# Side-chain chemistry at the interface between a minibinder and an amidase

A protein surface rich in prolines, with exposed nonpolar side chains among charged ones, poses a chemical problem: a binder must cover the nonpolar parts without stranding polar groups away from water. The surface considered here belongs to an N-acetylmuramoyl-L-alanine amidase from Halobacteroidaceae, and its partner is a helical minibinder of 66 residues. All structures and effects described come from computation, not from experiment.

Target sequence, possibly a single domain: MIAIWKGIVVHHSASPDVSANKIDRWHREKGWKGVGYHFVIRANGDIEPARNFESAGTHARGRNQNYIGICLTGDFTKHPPTPEQISSLIHLTKGIKSRWGAEKIEKHHKNCLGPMFPWDFFIQAV

Starting binder: MKDIEEFAKKEGLNLNKPERKLLRAAERHARKIRESGPSEEEKKGAVETLQKSFVMHVREEIRARQ

Modelled complex:
């Protein structure tokens, strides 16, 4: 199967730790079509599948067709991600790169995630 | 300023060259935290969390190469 994924976009929920199902409900309550990310990484490091990864996401305009959306629960303008969340993100990112050759790793926006997210450490680790 | 390196030494980690690059990236992030402007208590907590993240990751790598 030819890989269709070019990369990943890393997001934070800008909220407390909540399930992918709760995010889906919040998005629907706003009039959106549910959770737009493909994966949600909980504060304990659990990786919850969300949107079917065979479908385009609704997480990053212009990149939804070719980028897998990964969301860590939390607001990293206020606190760092947990060690478990960073570990899971590294493993998931490596797996996506290995399976699909998806080499691009991006933030949603330059200032997304916030100053408490260890971006350079994450990039060096994957 | 070298808190992560000292923590790694206390944990008995023997870093290879890629892991020393990781250490430098972690130390850059620690400096950004210290410059960011949250309270000193929040900065300390964030640096401690980064220390744990670094050690957790490096231990996994050491285990994998045995």
């Amino acid at each position: 199967m030819i890989a269709i994924w070019k990369g990943i976009v890393v997001h934070h929920s800008a909220s407390p730790d909540v399930s992918a199902n709760k995010i889906d409900r919040w998005h629907r309550e706003k009039g959106w079509k549910g959770v737009g990310y493909h994966f949600v990484i909980r504060a304990n490091g659990d990786i919850e599948p969300a949107r079917n990864f065979e479908s385009a996401g609704t997480h990053a305009r212009g990149r939804n067709q070719n980028y897998i959306g990964i969301c860590l629960t939390g607001d990293f303008t206020k606190h760092p991600p947990t060690p478990e969340q960073i570990s899971s993100l590294i493993h998931l990112t490596k797996g996506i790169k290995s399976r699909w050759g998806a080499e691009k790793i991006e933030k949603h926006h330059k200032n997304c995630l916030g100053p408490m997210f260890p971006w350079d450490f994450f990039i060096q680790a994957v | 300023m070298k808190d992560i390196e000292e923590f790694a030494k206390k944990e008995g980690l023997n870093l290879n060259k890629p892991e020393r690059k990781l250490l430098r990236a972690a130390e850059r992030h620690a400096r950004k935290i210290r410059e960011s402007g949250p309270s000193e208590e929040e900065k300390k907590g964030a640096v401690e969390t980064l220390q744990k993240s670094f050690v957790m990751h490096v231990r996994e790598e050491i285990r994998a190469r045995q």

The binder's second helix lies along target residues M116 to A125, while its third crosses from P80 to H91 and also reaches F121. Substitutions are always in the binder, and residues numbered above 66 always belong to the target. Each mutant is compared with the parent sequence, the best design up to that point.

## 1. H29Q

H29, in the second helix, rests against the target's M116 and P118. With glutamine in its place, predicted binding is improved. Q29 lies against P118 and D120 and hydrogen-bonds to the backbone of W119 and D120. Its flexible amide probably reaches main-chain groups that the rigid imidazole cannot. H29Q enters the parent sequence.

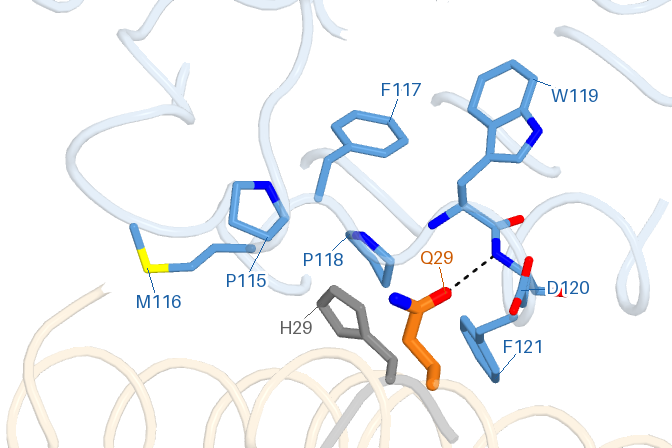
H29Q beside target residues P115 to F121, with the old side chain gray, the new one orange and the target's residues blue. Only one of the repeated predictions is pictured each time, with dashes for its possible hydrogen bonds; some don't hold up in repeat predictions, and the text doesn't count them.

## 2. L22F+L50Y

L22, in the second helix, contacts the target's F121, Q124 and A125, and L50 meets F121 from the third. The pair is predicted to impair binding severely, and no reliable bound structure emerges. Two added rings may crowd F121, although their effects cannot be separated.

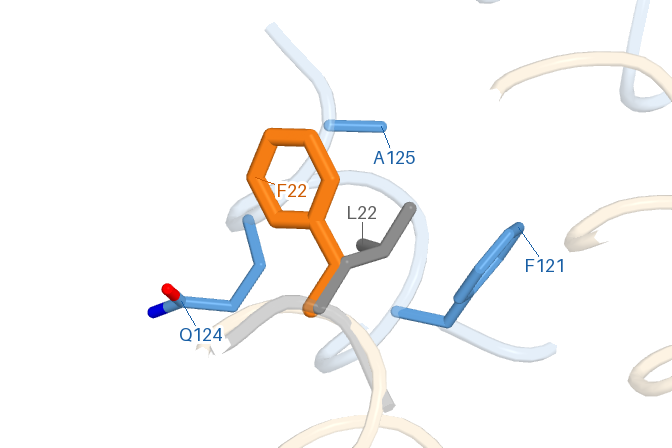
L22F with target residues F121, Q124 and A125.

## 3. Q29I

Q29 hydrogen-bonds to the target backbone at W119 and D120. Isoleucine here is predicted to diminish binding. I29 touches D120 and F121, but its side chain cannot form hydrogen bonds, and the salt bridge from binder K32 to D120 also disappears. Nonpolar contact seems a poor exchange for these polar interactions.

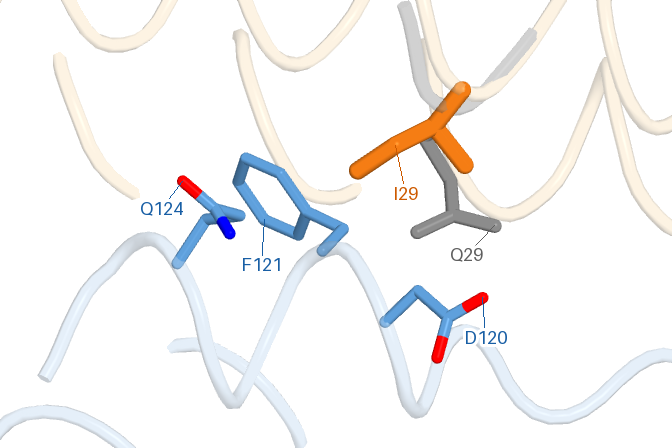
Q29I near target residues D120, F121 and Q124, with the old binder superimposed on the new pose.

## 4. H57D

H57, in the third helix, only grazes the target's I90, K94, F121 and A125. Predicted binding is greatly reduced by aspartate. D57 remains at the fringe of I90, K94 and A125. Such faint contacts hardly explain the loss, though a carboxylate may be costly to shield from water beside a largely nonpolar patch.

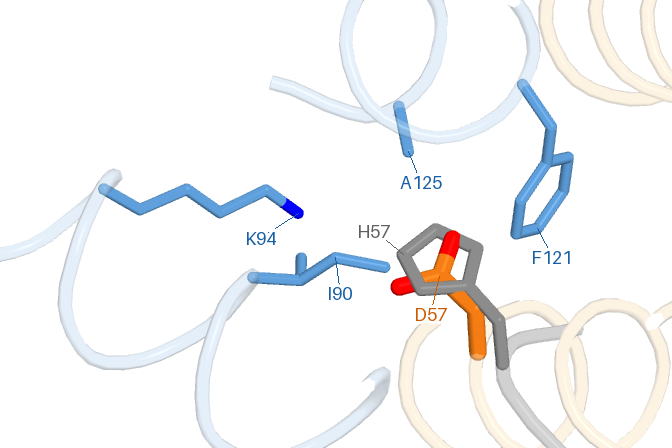
H57D among target residues I90, K94, F121 and A125.

## 5. E60K

E60, late in the third helix, hydrogen-bonds to the target's S87 and H91. Reversing its charge leaves predicted binding essentially unchanged. K60 keeps only the bond to S87, which suggests that an acid is not required. The parent sequence retains E60.

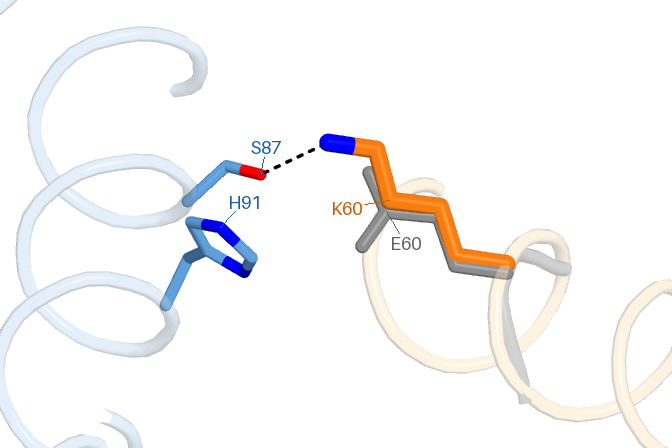
E60K opposite target residues S87 and H91.

## 6. A25P

A25 sits within the second helix, against the target's Q124. Proline is predicted to impair binding sharply. P25 still touches Q124, but binder K21 loses its contact with that residue. Lacking a backbone NH, proline probably distorts the helix that carries Q29 and K32.

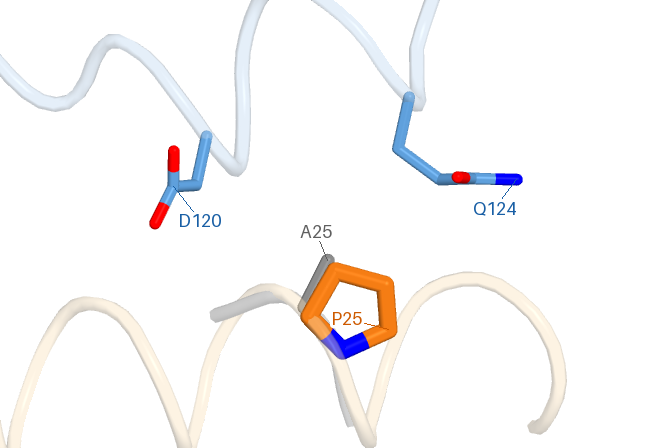
A25P with target residues D120 and Q124.

## 7. L22W

L22 nestles against the target's F121, Q124 and A125. With tryptophan, predicted binding is strongly reduced. W22 reaches only Q124, and binder S53 parts from F121. The indole appears too large for the space that leucine occupies.

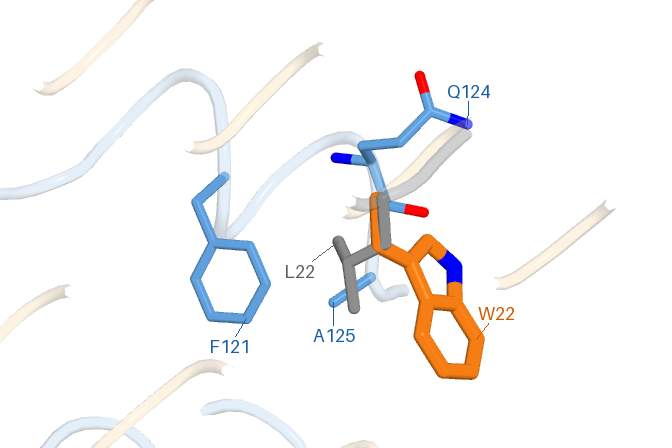
L22W beside target residues F121, Q124 and A125.

## 8. P38K+T49S

P38, in the loop between the second and third helices, touches the target's P115 and M116, while T49, in the third helix, touches P80 and P83. Together the substitutions are predicted to boost binding.

K38 preserves the proline's contacts and adds a hydrogen bond to the backbone of T77. S49 stays against P80 and bonds to the backbone of P81. Binder Q29 also gains bonds to the backbone of P115 and F117. Pairing with exposed main-chain groups plausibly explains the gain, though neither substitution can be credited alone. Both join H29Q in the parent sequence.

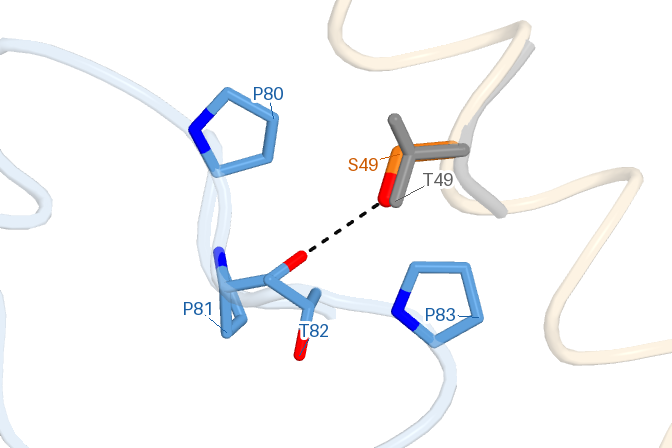
T49S alongside target residues P80 to P83.

## 9. K21R+L50F

K21 contacts the target's Q124, and L50 contacts F121. For this mutant, predicted binding is reduced. R21 stays on Q124 and F50 extends to P118, but binder Q29 loses its bonds to the backbone of F117 and W119. A ring at position 50 may disturb this region, as it might with L50Y, but neither is tested alone.

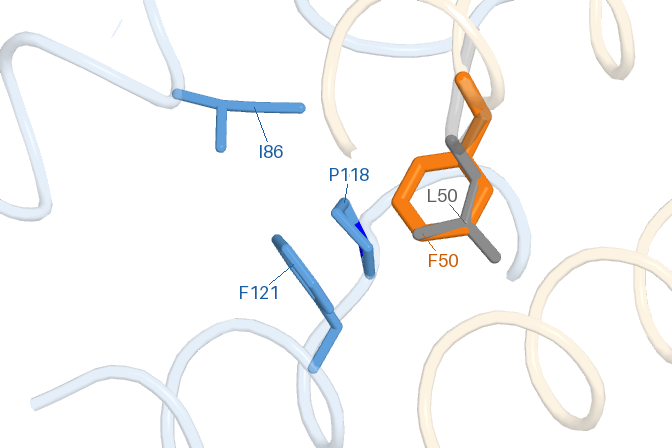
L50F near target residues I86, P118 and F121.

## 10. M56K

M56, in the third helix, leans on the target's P83. Lysine makes no appreciable difference to predicted binding. K56 contacts S87 instead, so the methionine contact is probably dispensable. The parent sequence keeps M56.

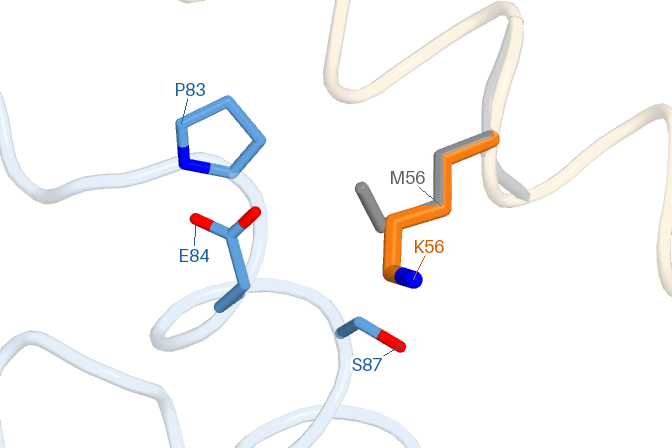
M56K with target residues P83, E84 and S87.

## 11. A25S+Q29N

A25 touches the target's Q124, and Q29 bonds to the backbone of P115, F117, W119 and D120. Predicted binding is about the same, and the pair is not adopted. S25 contacts D120 and Q124, while N29 bonds to D120 and to the backbone of D120 and F121. The shorter amide apparently compensates with a different set of partners.

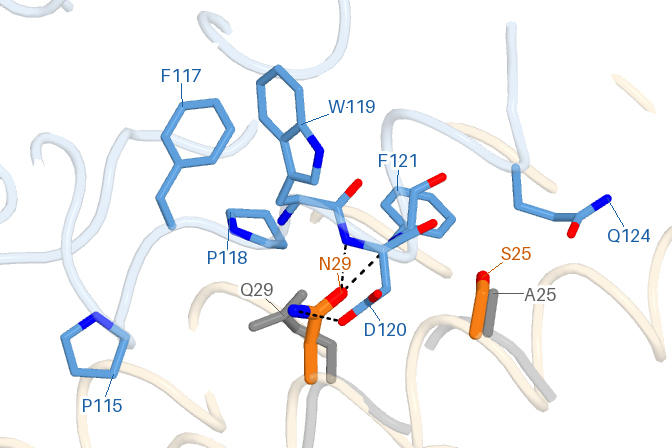
Q29N and A25S along target residues P115, F117 to F121 and Q124.

## 12. K32R+F54M

K32, in the second helix, forms a salt bridge with the target's D120, and F54, in the third, meets F121. These substitutions are predicted to diminish binding. Both interactions survive, although binder S53 loses touch with F121. The contacts offer little explanation and do not show which substitution is responsible.

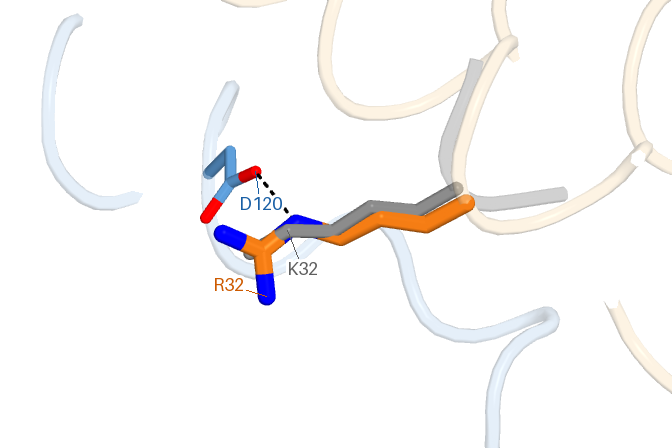
K32R facing target residue D120.

## 13. A25Y

A25 offers only a methyl group to the target's Q124. Despite the added bulk, predicted binding is unchanged, so alanine stays. Y25 also contacts Q124, suggesting room for a large side chain but little to gain from one.

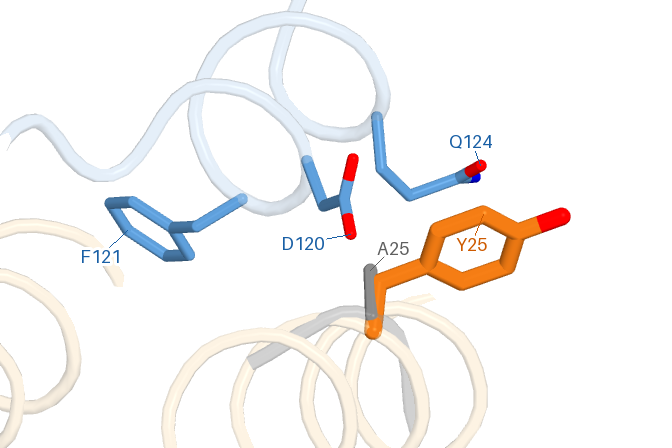
A25Y near target residues D120, F121 and Q124.

## 14. K52N

K52, in the third helix, lies against the target's P83. Asparagine is predicted to have no real effect on binding and is not retained. N52 keeps the same contact, which seems to need neither length nor charge.

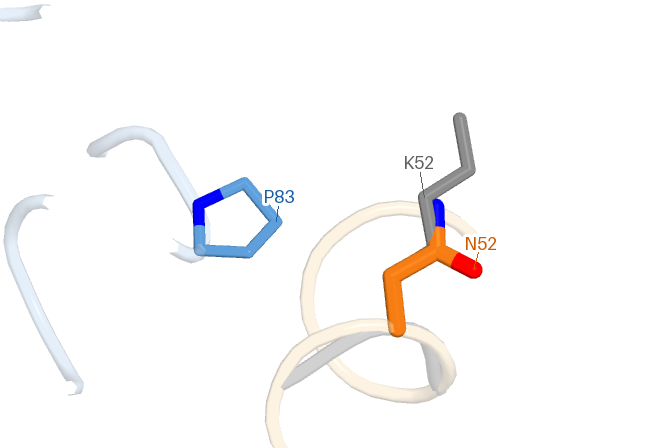
K52N beside target residue P83.

## 15. A25E+E60R

A25 contacts the target's Q124, while E60 bonds to S87 and H91. The combination is predicted to impair binding. E25 brings a negative charge close to D120, and binder Q29 loses its bonds to P115 and F117. R60 bonds to S87 and rests on H91. Since lysine is tolerated at position 60, repulsion from D120 is the likelier cause, though it is not isolated.

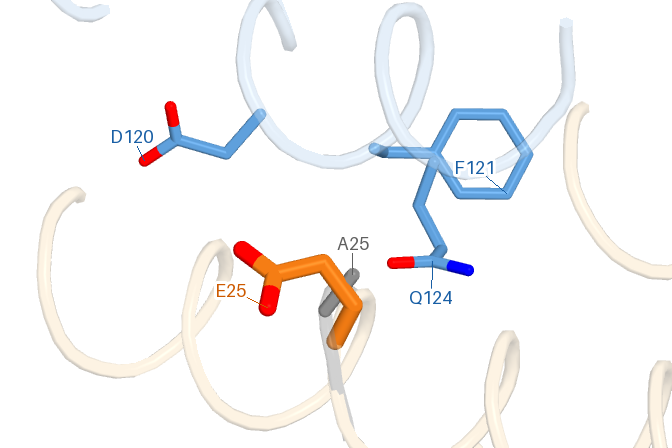
A25E with target residues D120, F121 and Q124.

## 16. L22D+A25S

L22 contacts the target's F121, Q124 and A125, and A25 adjoins Q124. Predicted binding holds steady, and the parent sequence stands. D22 scarcely reaches leucine's partners, while S25 remains on Q124. In this pairing, losing the leucine contacts seems to matter far less than overfilling the space does with tryptophan.

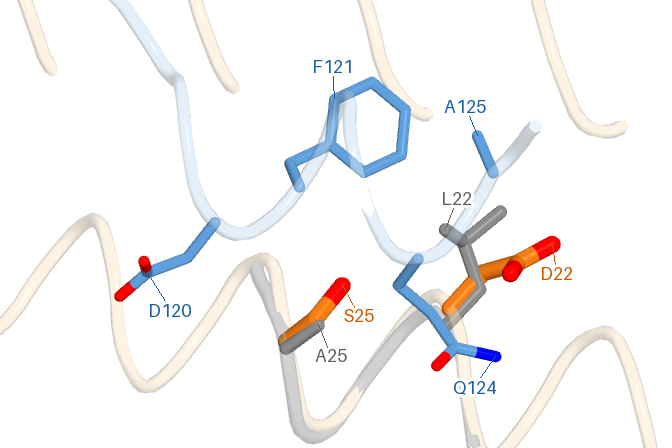
L22D and A25S beside target residues D120, F121, Q124 and A125.

## 17. L22M+E42Q

L22 lies on the target's F121, Q124 and A125, whereas E42, early in the third helix, just brushes K78 and M116. Again predicted binding is unchanged, and neither substitution is kept. Flexible M22 reproduces leucine's contacts, and Q42 touches M116 and bonds to the backbone of K78. A new backbone bond evidently does not guarantee a gain.

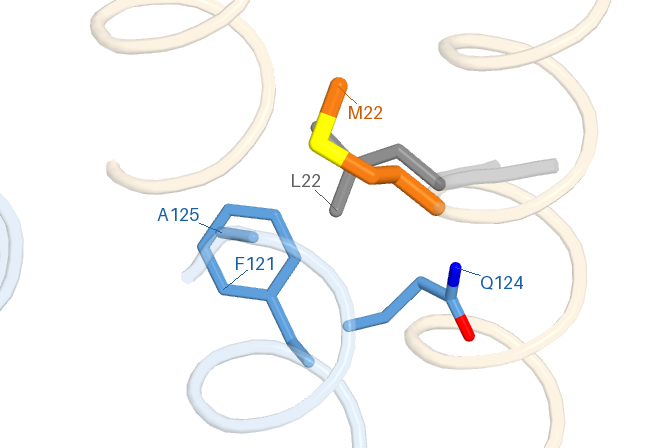
L22M against target residues F121, Q124 and A125.

## 18. K21Y+A25R

K21 and A25 both contact the target's Q124. Replacing them has no clear effect on predicted binding, so both remain. Y21 and R25 still meet Q124, and the arginine forms no salt bridge with D120. This edge of the interface appears to accommodate varied side chains.

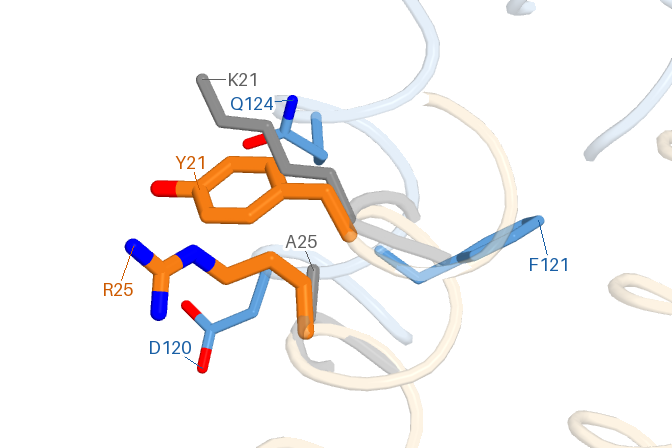
A25R and K21Y near target residues D120, F121 and Q124.

## The resulting design and the requirements of the site

The best design is mutant 8, which carries H29Q+P38K+T49S. Its predicted binding is greatly improved over the start, and its interface is modelled with confidence.

Final binder: MKDIEEFAKKEGLNLNKPERKLLRAAERQARKIRESGKSEEEKKGAVESLQKSFVMHVREEIRARQ

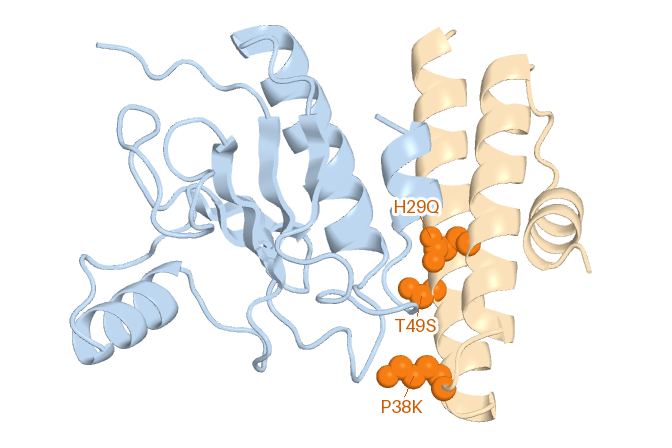
The whole final complex, with the target pale blue, the binder pale orange and side chains that differ from the start shown as orange spheres.

The predictions favor polar side chains that pair with the target's exposed backbone. The clearest case is an amide at binder position 29, facing P115 to D120: glutamine outperforms histidine and isoleucine, and asparagine matches it when accompanied by A25S. K38 and S49, favored as a pair, reach the backbone of T77 and P81.

Around the target's F121, the predictions favor keeping binder L50, F54 and H57, with K32 bridging to nearby D120, although only H57 is tested alone. Position 22 accepts leucine or, in paired substitutions, methionine and even aspartate. Positions 25, 52, 56 and 60 tolerate some variation without a predicted gain.

The substitutions to avoid, on these predictions, are tryptophan at 22, proline at 25, isoleucine at 29 and aspartate at 57. Evidence from pairs also cautions against phenylalanine at 22, aromatic rings at 50 and an acid at 25, close to the target's D120.